User: One glutamate on the Vibrio parahaemolyticus lipase secretion chaperone meets all three CDR loops of this nanobody.

Target: ALSALEPFEHNHLKLEQLTMLNEAILNLQLQYFNEVQITQLFDEENRLRQLALEKLTIKTQASDIESQTHLLNQALSEQPDYIRESERNNALAEQLEQASQLDPQDKYIARVALVGDAGAQRLQK

Starting nanobody: QVQLVETGGGLVQAGGSLRLSCAASGNIDIILNAGWYRQAPGKQRELVAAIFYFGRTLYADSVQGRFTISRDNAKNAVYLQMNSLTPEDTAVYFCNAIARDRDEPGKLYDYWGQGTQVTVSS

Backbone model:
């Protein structure tokens, strides 16, 4: 019974929930602040929340990895460097986590591709 | 009872234009997020364009620069202007929306239209 709530249904619920949250937060900000103040006070969190919404839309709605990659690049294309660096670090962390699930030979090869020989050797410790 | 109804599909020659419309009926209070998707025979459904409540848009690489998604909140409608059409654009186009129901304002629902055929002849 609980397995009927598989990841696809969880992603769909997350999309609706994040959509509602984003709308509510932005409307609340606009109730108390003008756009200059919102940028000065909330720019980073607003950008990250909107990006999370776009990423979830891409993940749940695009049919293949190539399409997802192109759409993600578009979502990041006008973001400031701190967001792009954060996304690069998040992607690396996820790829390293996925690599940790591989057999030892494949794990080392994947780690070298991600962080180089020195980095992969440090991860073995 | 809420339905999304697509209109504007049809047959058009390459290089031509079509404008798809997606209108919400029933008790929809507001569309929050919306998108257009397409599926050609033998292929998986793909996202063509998405529009978010406060105006951000996303476009598939294959349509960027040629297609424009827009919305009219007063009419609860979403549009896809398709220019410079090619035979590769031939597909059934589906509208999708995450929307708030007037009778249940604390709930969002994810709706899909039945689809409209777009055929681009060479």
């Amino acid at each position: 019974a609980l397995s009927a709530l598989e990841p696809f249904e969880h992603n769909h619920l997350k999309l609706e929930q994040l959509t509602m949250l984003n709308e509510a937060i932005l409307n609340l900000q606009l109730q108390y602040f003008n756009e200059v103040q919102i940028t000065q006070l909330f720019d980073e969190e607003n950008r990250l929340r909107q990006l999370a919404l776009e990423k979830l839309t891409i993940k749940t709605q695009a049919s293949d990895i190539e399409s997802q990659t192109h759409l993600l690049n578009q979502a990041l294309s006008e973001q400031p460097d701190y967001i792009r660096e954060s996304e690069r670090n998040n992607a690396l962390a996820e790829q390293l986590e996925q690599a940790s699930q591989l057999d030892p030979q494949d794990k080392y090869i994947a780690r070298v591709a991600l962080v180089g020989d020195a980095g992969a050797q440090r991860l073995q410790k | 009872q809420v339905q999304l109804v697509e209109t504007g599909g049809g047959l058009v020659q390459a290089g031509g234009s079509l404008r798809l419309s997606c209108a919400a009926s029933g008790n929809i209070d507001i569309i929050l997020n919306a998108g257009w998707y397409r599926q050609a025979p033998g292929k998986q459904r793909e996202l063509v364009a998405a529009i978010f409540y406060f105006g951000r848009t996303l476009y598939a690489d294959s349509v960027q620069g040629r297609f424009t998604i827009s919305r009219d909140n007063a009419k609860n409608a979403v549009y896809l202007q398709m220019n410079s059409l090619t035979p590769e654009d031939t597909a059934v186009y589906f509208c999708n929306a995450i929307a708030r129901d007037r009778d249940e304002p604390g709930k969002l629902y994810d709706y899909w239209g039945q689809g409209t055929q777009v055929t681009v002849s060479s």

How should I read comparisons between its variants?

Reply: All structures and binding outcomes here are computed, not measured. Numbering is sequential along each chain, and that glutamate is target E23. Mutations are in the nanobody, and each variant is compared with the reference, the best design so far.

User: L32 in CDR1 rests on target T19 and E23, and L108 in CDR3 on target E16, T19 and M20. What should L32N/L108V do to binding?

Reply: Probably strengthen it, so this becomes the reference. N32 only grazes the target, V108 keeps E16 and M20, and nanobody I31 now meets T19 and E23. Smaller side chains may let the loops settle, though neither mutation is isolated.

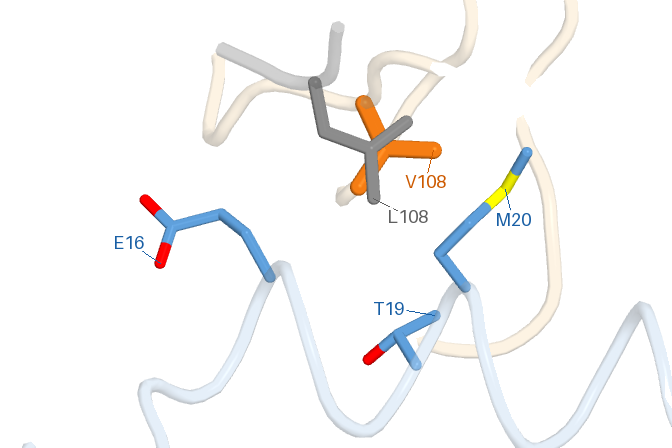
L108V beside target E16, T19 and M20, with the old side chain gray, the new orange and target residues blue. Dashes in these pictures mark polar contacts in a single prediction; a bond that most other predictions lack is treated as absent in the text.

User: F52 in CDR2 lies against target E54 and T57, and D110 in CDR3 against the like-charged target E16. Is F52Y/D110N likely to be harmful?

Reply: Yes, likely very harmful. Y52 trades T57 for target Q50, and N110 has no lasting contact. Any relief from charge repulsion seems outweighed by lost packing.

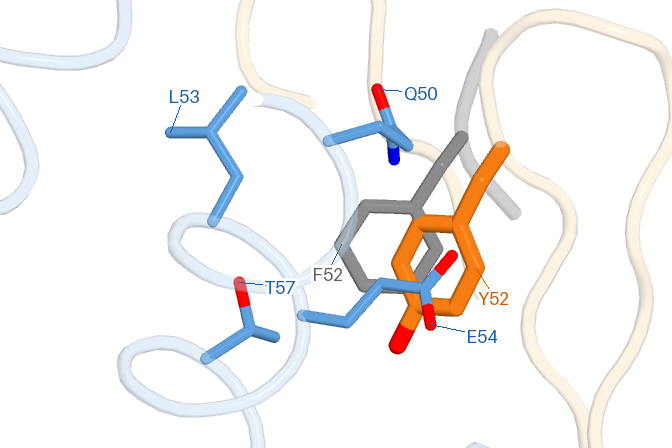
F52Y with target Q50, L53, E54 and T57.

User: L58 in CDR2 covers target I58, Q74 and A75, while V108 touches target E16 and M20. Would L58S/V108L hurt the interaction?

Reply: Yes, it likely hurts badly, and no reliable pose emerges. The starting design accommodates L108, so suspicion falls on serine, which is small and polar for that hydrophobic patch.

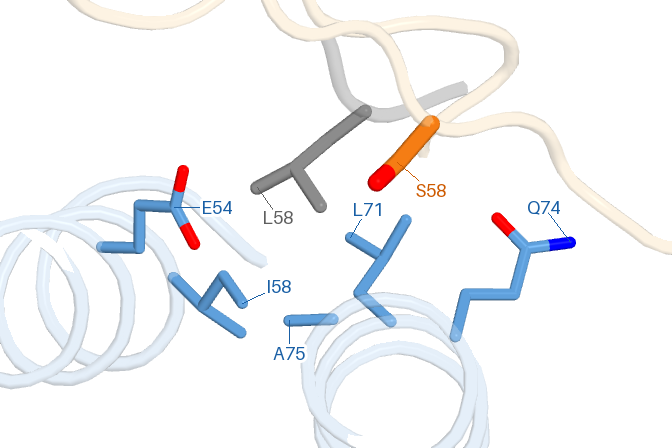
L58S with target E54, I58, L71, Q74 and A75.

User: I98 in CDR3 contacts target L15 and T19. Tag I98L as better, worse or tie.

Reply: Better, by prediction, and it becomes the reference. L98 keeps both contacts and adds target E16. Leucine branches farther from the backbone, which may fit this helix face more closely.

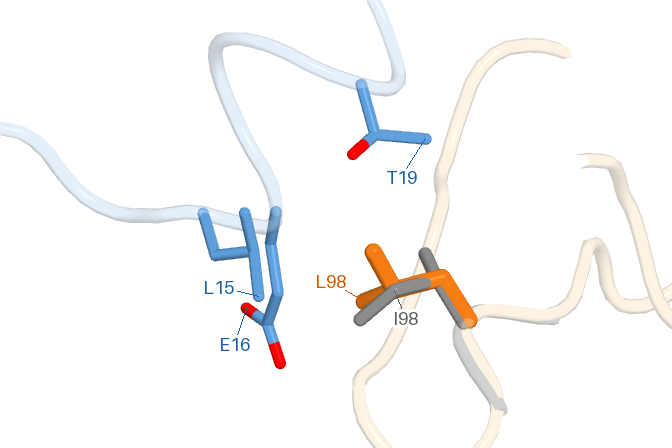
I98L with target L15, E16 and T19.

User: With L98 spanning target L15, E16 and T19, what do you expect from L98V?

Reply: Probably much weaker binding. V98 retains only T19, and nanobody Y53 loses target N22 and E23. Valine seems too short, and like isoleucine it branches early.

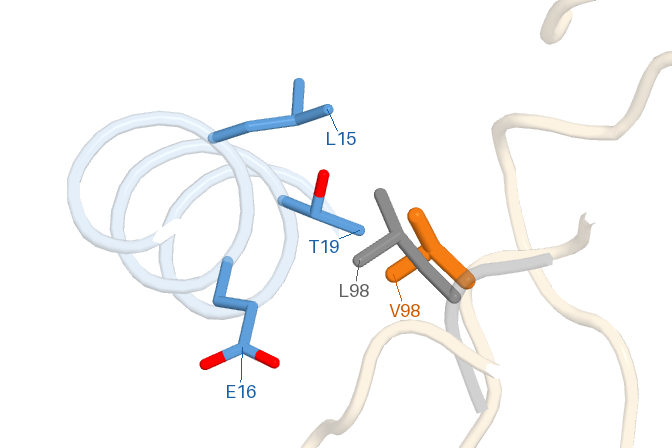
L98V with target L15, E16 and T19.

User: F52 touches target E54 and T57. Its neighbor Y53 contacts target N22, L26, Q50 and L53 and hydrogen-bonds to E23. Is F52Y/Y53R likely to do harm?

Reply: Yes, severe harm is predicted, with no dependable pose. Arginine might suit the nearby glutamates, but probably cannot replace the ring's broad packing. F52Y may contribute too.

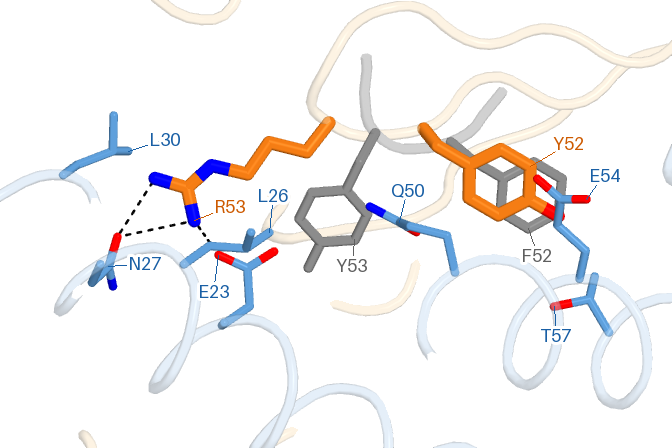
F52Y/Y53R with target E23, L26, Q50, E54 and T57.

User: L58 sits on target I58, Q74 and A75, and N96 in CDR3 brushes target Q61. Does L58G/N96H hurt?

Reply: It likely hurts greatly, leaving the placement uncertain. Glycine removes the side chain covering that patch, a plausible cause, although H96 could share the blame.

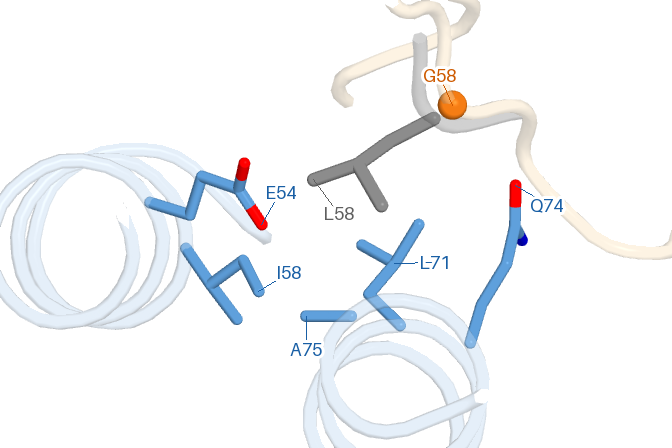
L58G laid onto the reference pose, near target I58, Q74 and A75.

User: N33 in CDR1 skims target L15, T19, L53 and T57. F52 meets target E54 and T57, and L98 target L15, E16 and T19. Better, worse or tie for N33L/F52S/L98T?

Reply: Far worse, as modelled. The pose changes, putting L33 on target F33 and F42, S52 on L41 and F42, and T98 on L28. Shrinking two hydrophobic anchors may undo the original fit.

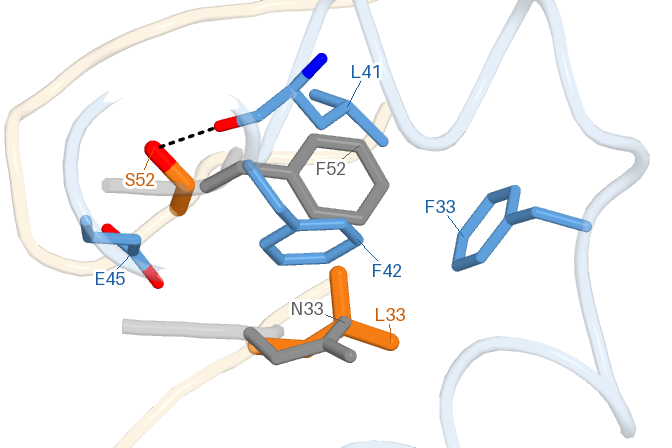
N33L/F52S near target F33, L41 and F42, with the old binder laid onto the new pose.

User: R56 in CDR2 forms a salt bridge with target E54 and hydrogen-bonds to the backbone of target A75. N96 grazes target Q61. How should R56L/N96I affect binding?

Reply: It probably weakens it sharply, and no convincing pose remains. Leucine can make neither of arginine's polar interactions, which could explain this, though N96I is not tested alone.

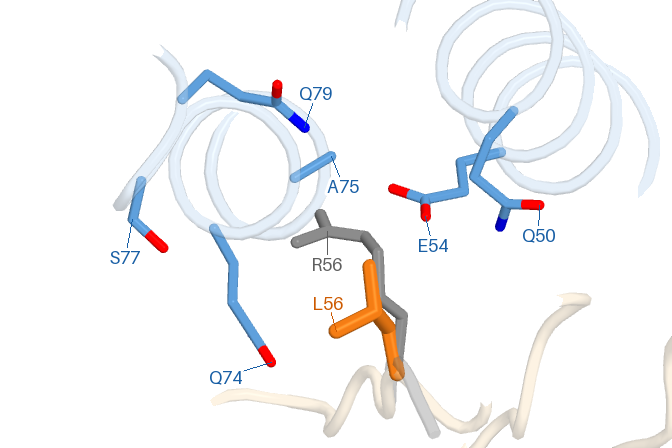
R56L laid onto the reference pose, near target E54, Q74 and A75.

User: G106 in CDR3 hardly reaches target M20. Is G106E likely to be harmful?

Reply: No, likely neutral, so the reference stays. E106 is just as marginal against M20, and its charge presumably faces solvent.

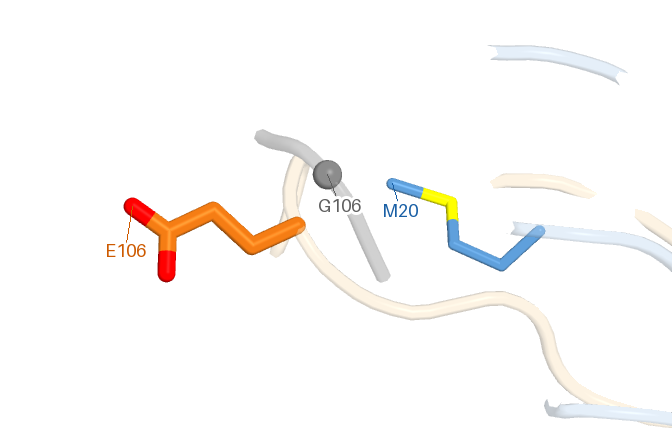
G106E beside target M20.

User: K107 also just brushes target M20. Would K107Y hurt the interaction?

Reply: No, it probably stays about the same, and the mutation is not kept. Y107 remains peripheral, apparently finding little to pack against, while L98 loses target E16.

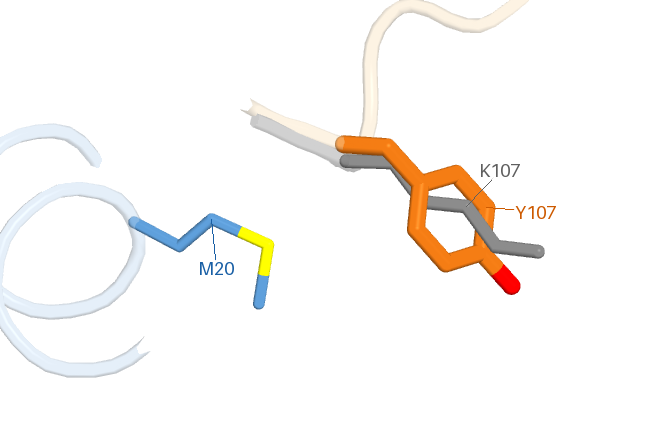
K107Y beside target M20.

User: F52 rests on target E54 and T57, F54 in CDR2 on target L26, and K107 grazes target M20. How would you tag F52V/F54L/K107R?

Reply: Much worse in the prediction, with no trustworthy pose. Position 107 tolerates tyrosine, so losing one or both CDR2 rings is the likelier cause.

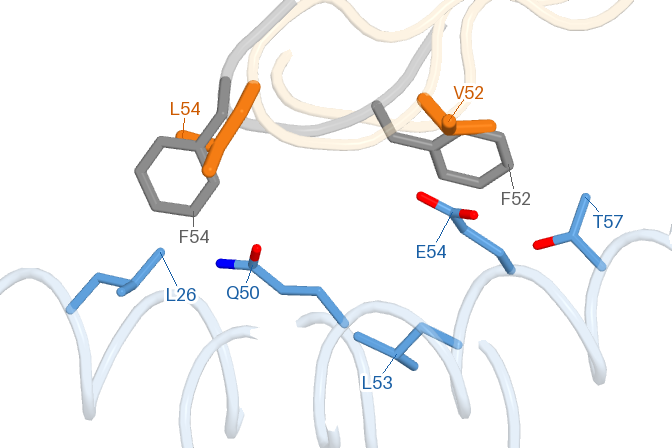
F52V/F54L with target L26, Q50, L53, E54 and T57.

User: Nanobody T57 skims target Q74, Y59's backbone hydrogen-bonds to target H70 and Q74, and Y109 skims target E16. What should T57Y/Y59F/Y109D do?

Reply: Probably weaken binding. Y57 stays marginal and F59 keeps the backbone bonds, but D109 puts another negative charge near E16. Repulsion is plausible, and Y53 and L98 also lose contacts.

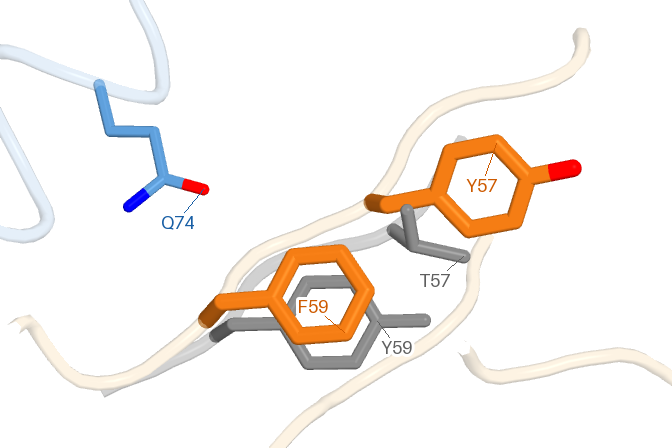
T57Y/Y59F beside target Q74.

User: F52 covers target E54 and T57, and Y53 target N22, E23, L26, Q50 and L53. Is F52M/Y53L likely to be damaging?

Reply: Yes, likely very damaging, with no clear pose. Both replacements are hydrophobic, so this surface may need flat rings or Y53's hydrogen bond as well.

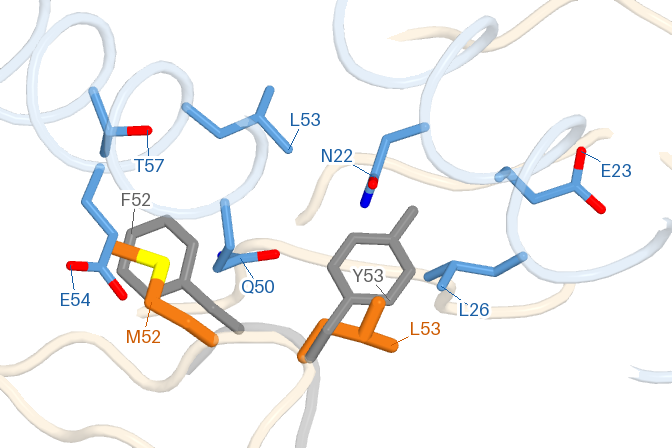
F52M/Y53L with target N22, E23, L26, E54 and T57.

User: Y53 hydrogen-bonds to target E23 and packs around it, R56 holds target E54 and A75, and Y109 grazes target E16. Does Y53K/R56S/Y109S hurt?

Reply: Yes, a large loss is expected, and the pose is unresolved. Removing a ring and a salt bridge together could explain it, but their shares are unknown.

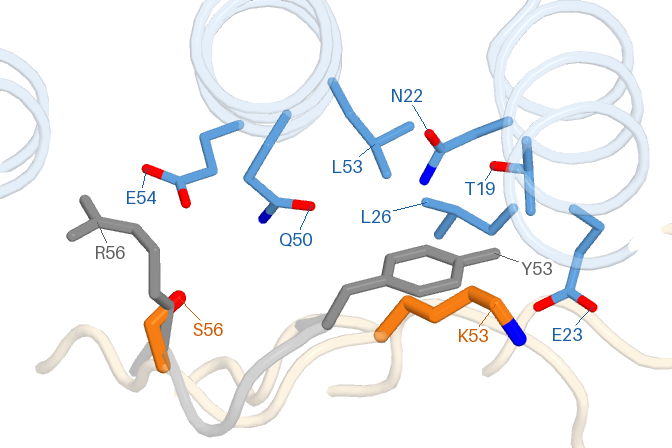
Y53K/R56S laid onto the reference pose, near target E23, L26 and E54.

User: F52 contacts target E54 and T57, L58 target I58, Q74 and A75, and G106 skims target M20. Which tag fits F52I/L58F/G106S?

Reply: Worse by a wide predicted margin, without a credible pose. Position 106 accepts glutamate, which points toward CDR2. Isoleucine may cover too little at 52, or phenylalanine may crowd 58.

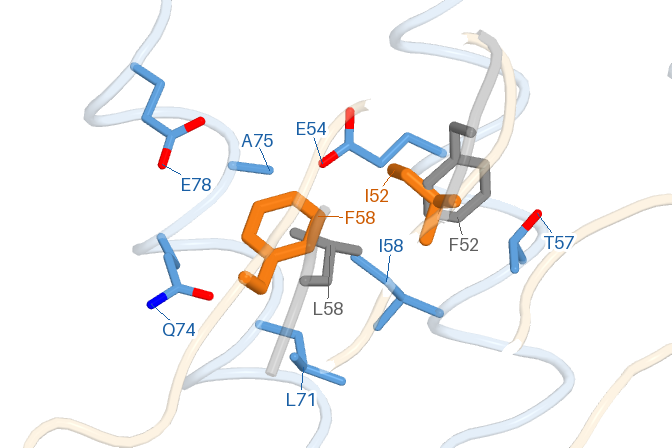
F52I/L58F with target E54, T57, I58, Q74 and A75.

User: I30 in CDR1 has no stable contact, N33 skims target L15, T19, L53 and T57, and F54 leans on target L26. What do you expect from I30R/N33I/F54N?

Reply: Probably stronger binding, making this the reference. R30 forms a salt bridge with target E23, I33 still only skims, and N54 meets target Q50. N32 gains a hydrogen bond to target N22, while Y53 loses its bond to E23. The new charge pair may help, but no mutation is isolated.

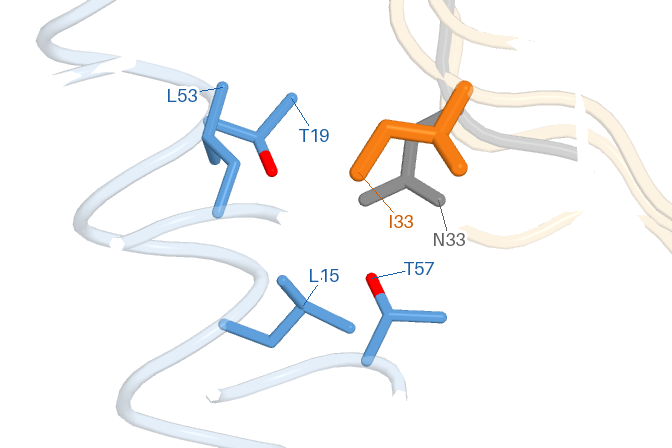
N33I with target L15, T19, L53 and T57.

User: Y53 now rests on target L26, and D110 hydrogen-bonds to target H12 while sitting near E16. Is Y53F/D110N likely to be harmful?

Reply: Yes, likely harmful. F53 keeps L26, but N110 touches H12 without the hydrogen bond, and N32 loses its bond to target N22. Those bonds may matter more than the repulsion removed.

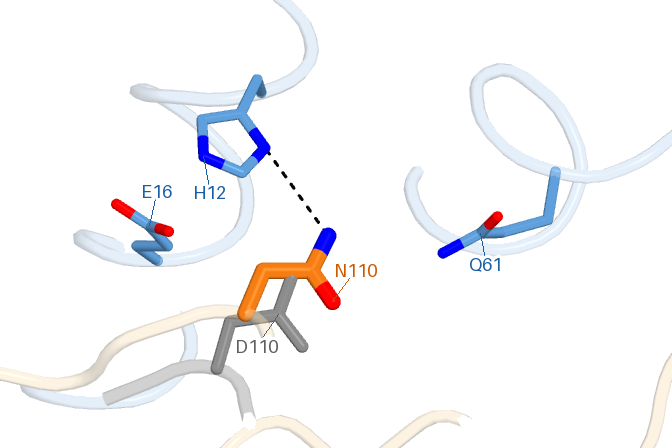
D110N with target H12, E16 and Q61.

User: Which design comes out best, and what does this target want?

Reply: The best carries I30R/L32N/N33I/F54N/I98L/L108V. It is predicted to bind far better than the start, with a confidently modelled interface.

Its sequence: QVQLVETGGGLVQAGGSLRLSCAASGNIDRINIAGWYRQAPGKQRELVAAIFYNGRTLYADSVQGRFTISRDNAKNAVYLQMNSLTPEDTAVYFCNALARDRDEPGKVYDYWGQGTQVTVSS

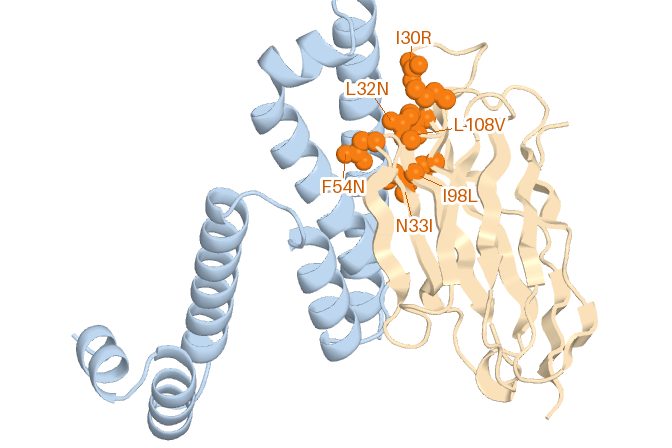
The final complex, with the target pale blue, the nanobody pale orange and changed side chains as orange spheres.

The predictions favor arginines facing the target's glutamates: R30 and R100 at E23, and R56 at E54. They favor rings at 52 and 53, with F52 across target Q50, L53, E54 and T57, and Y53 on L26. Leucine suits 58, against target I58 and A75, and 98, against target L15. N32 and D110 add hydrogen bonds, as does Y59's backbone, while V108 covers target T19 and M20. Positions 106 and 107 look tolerant, and 54 can do without a ring.

They disfavor shortening L98, replacing F52, Y53, R56, L58 or D110, and adding negative charge near target E16. Only position 98's preference rests on single mutations, so the other warnings are inferences from combined changes.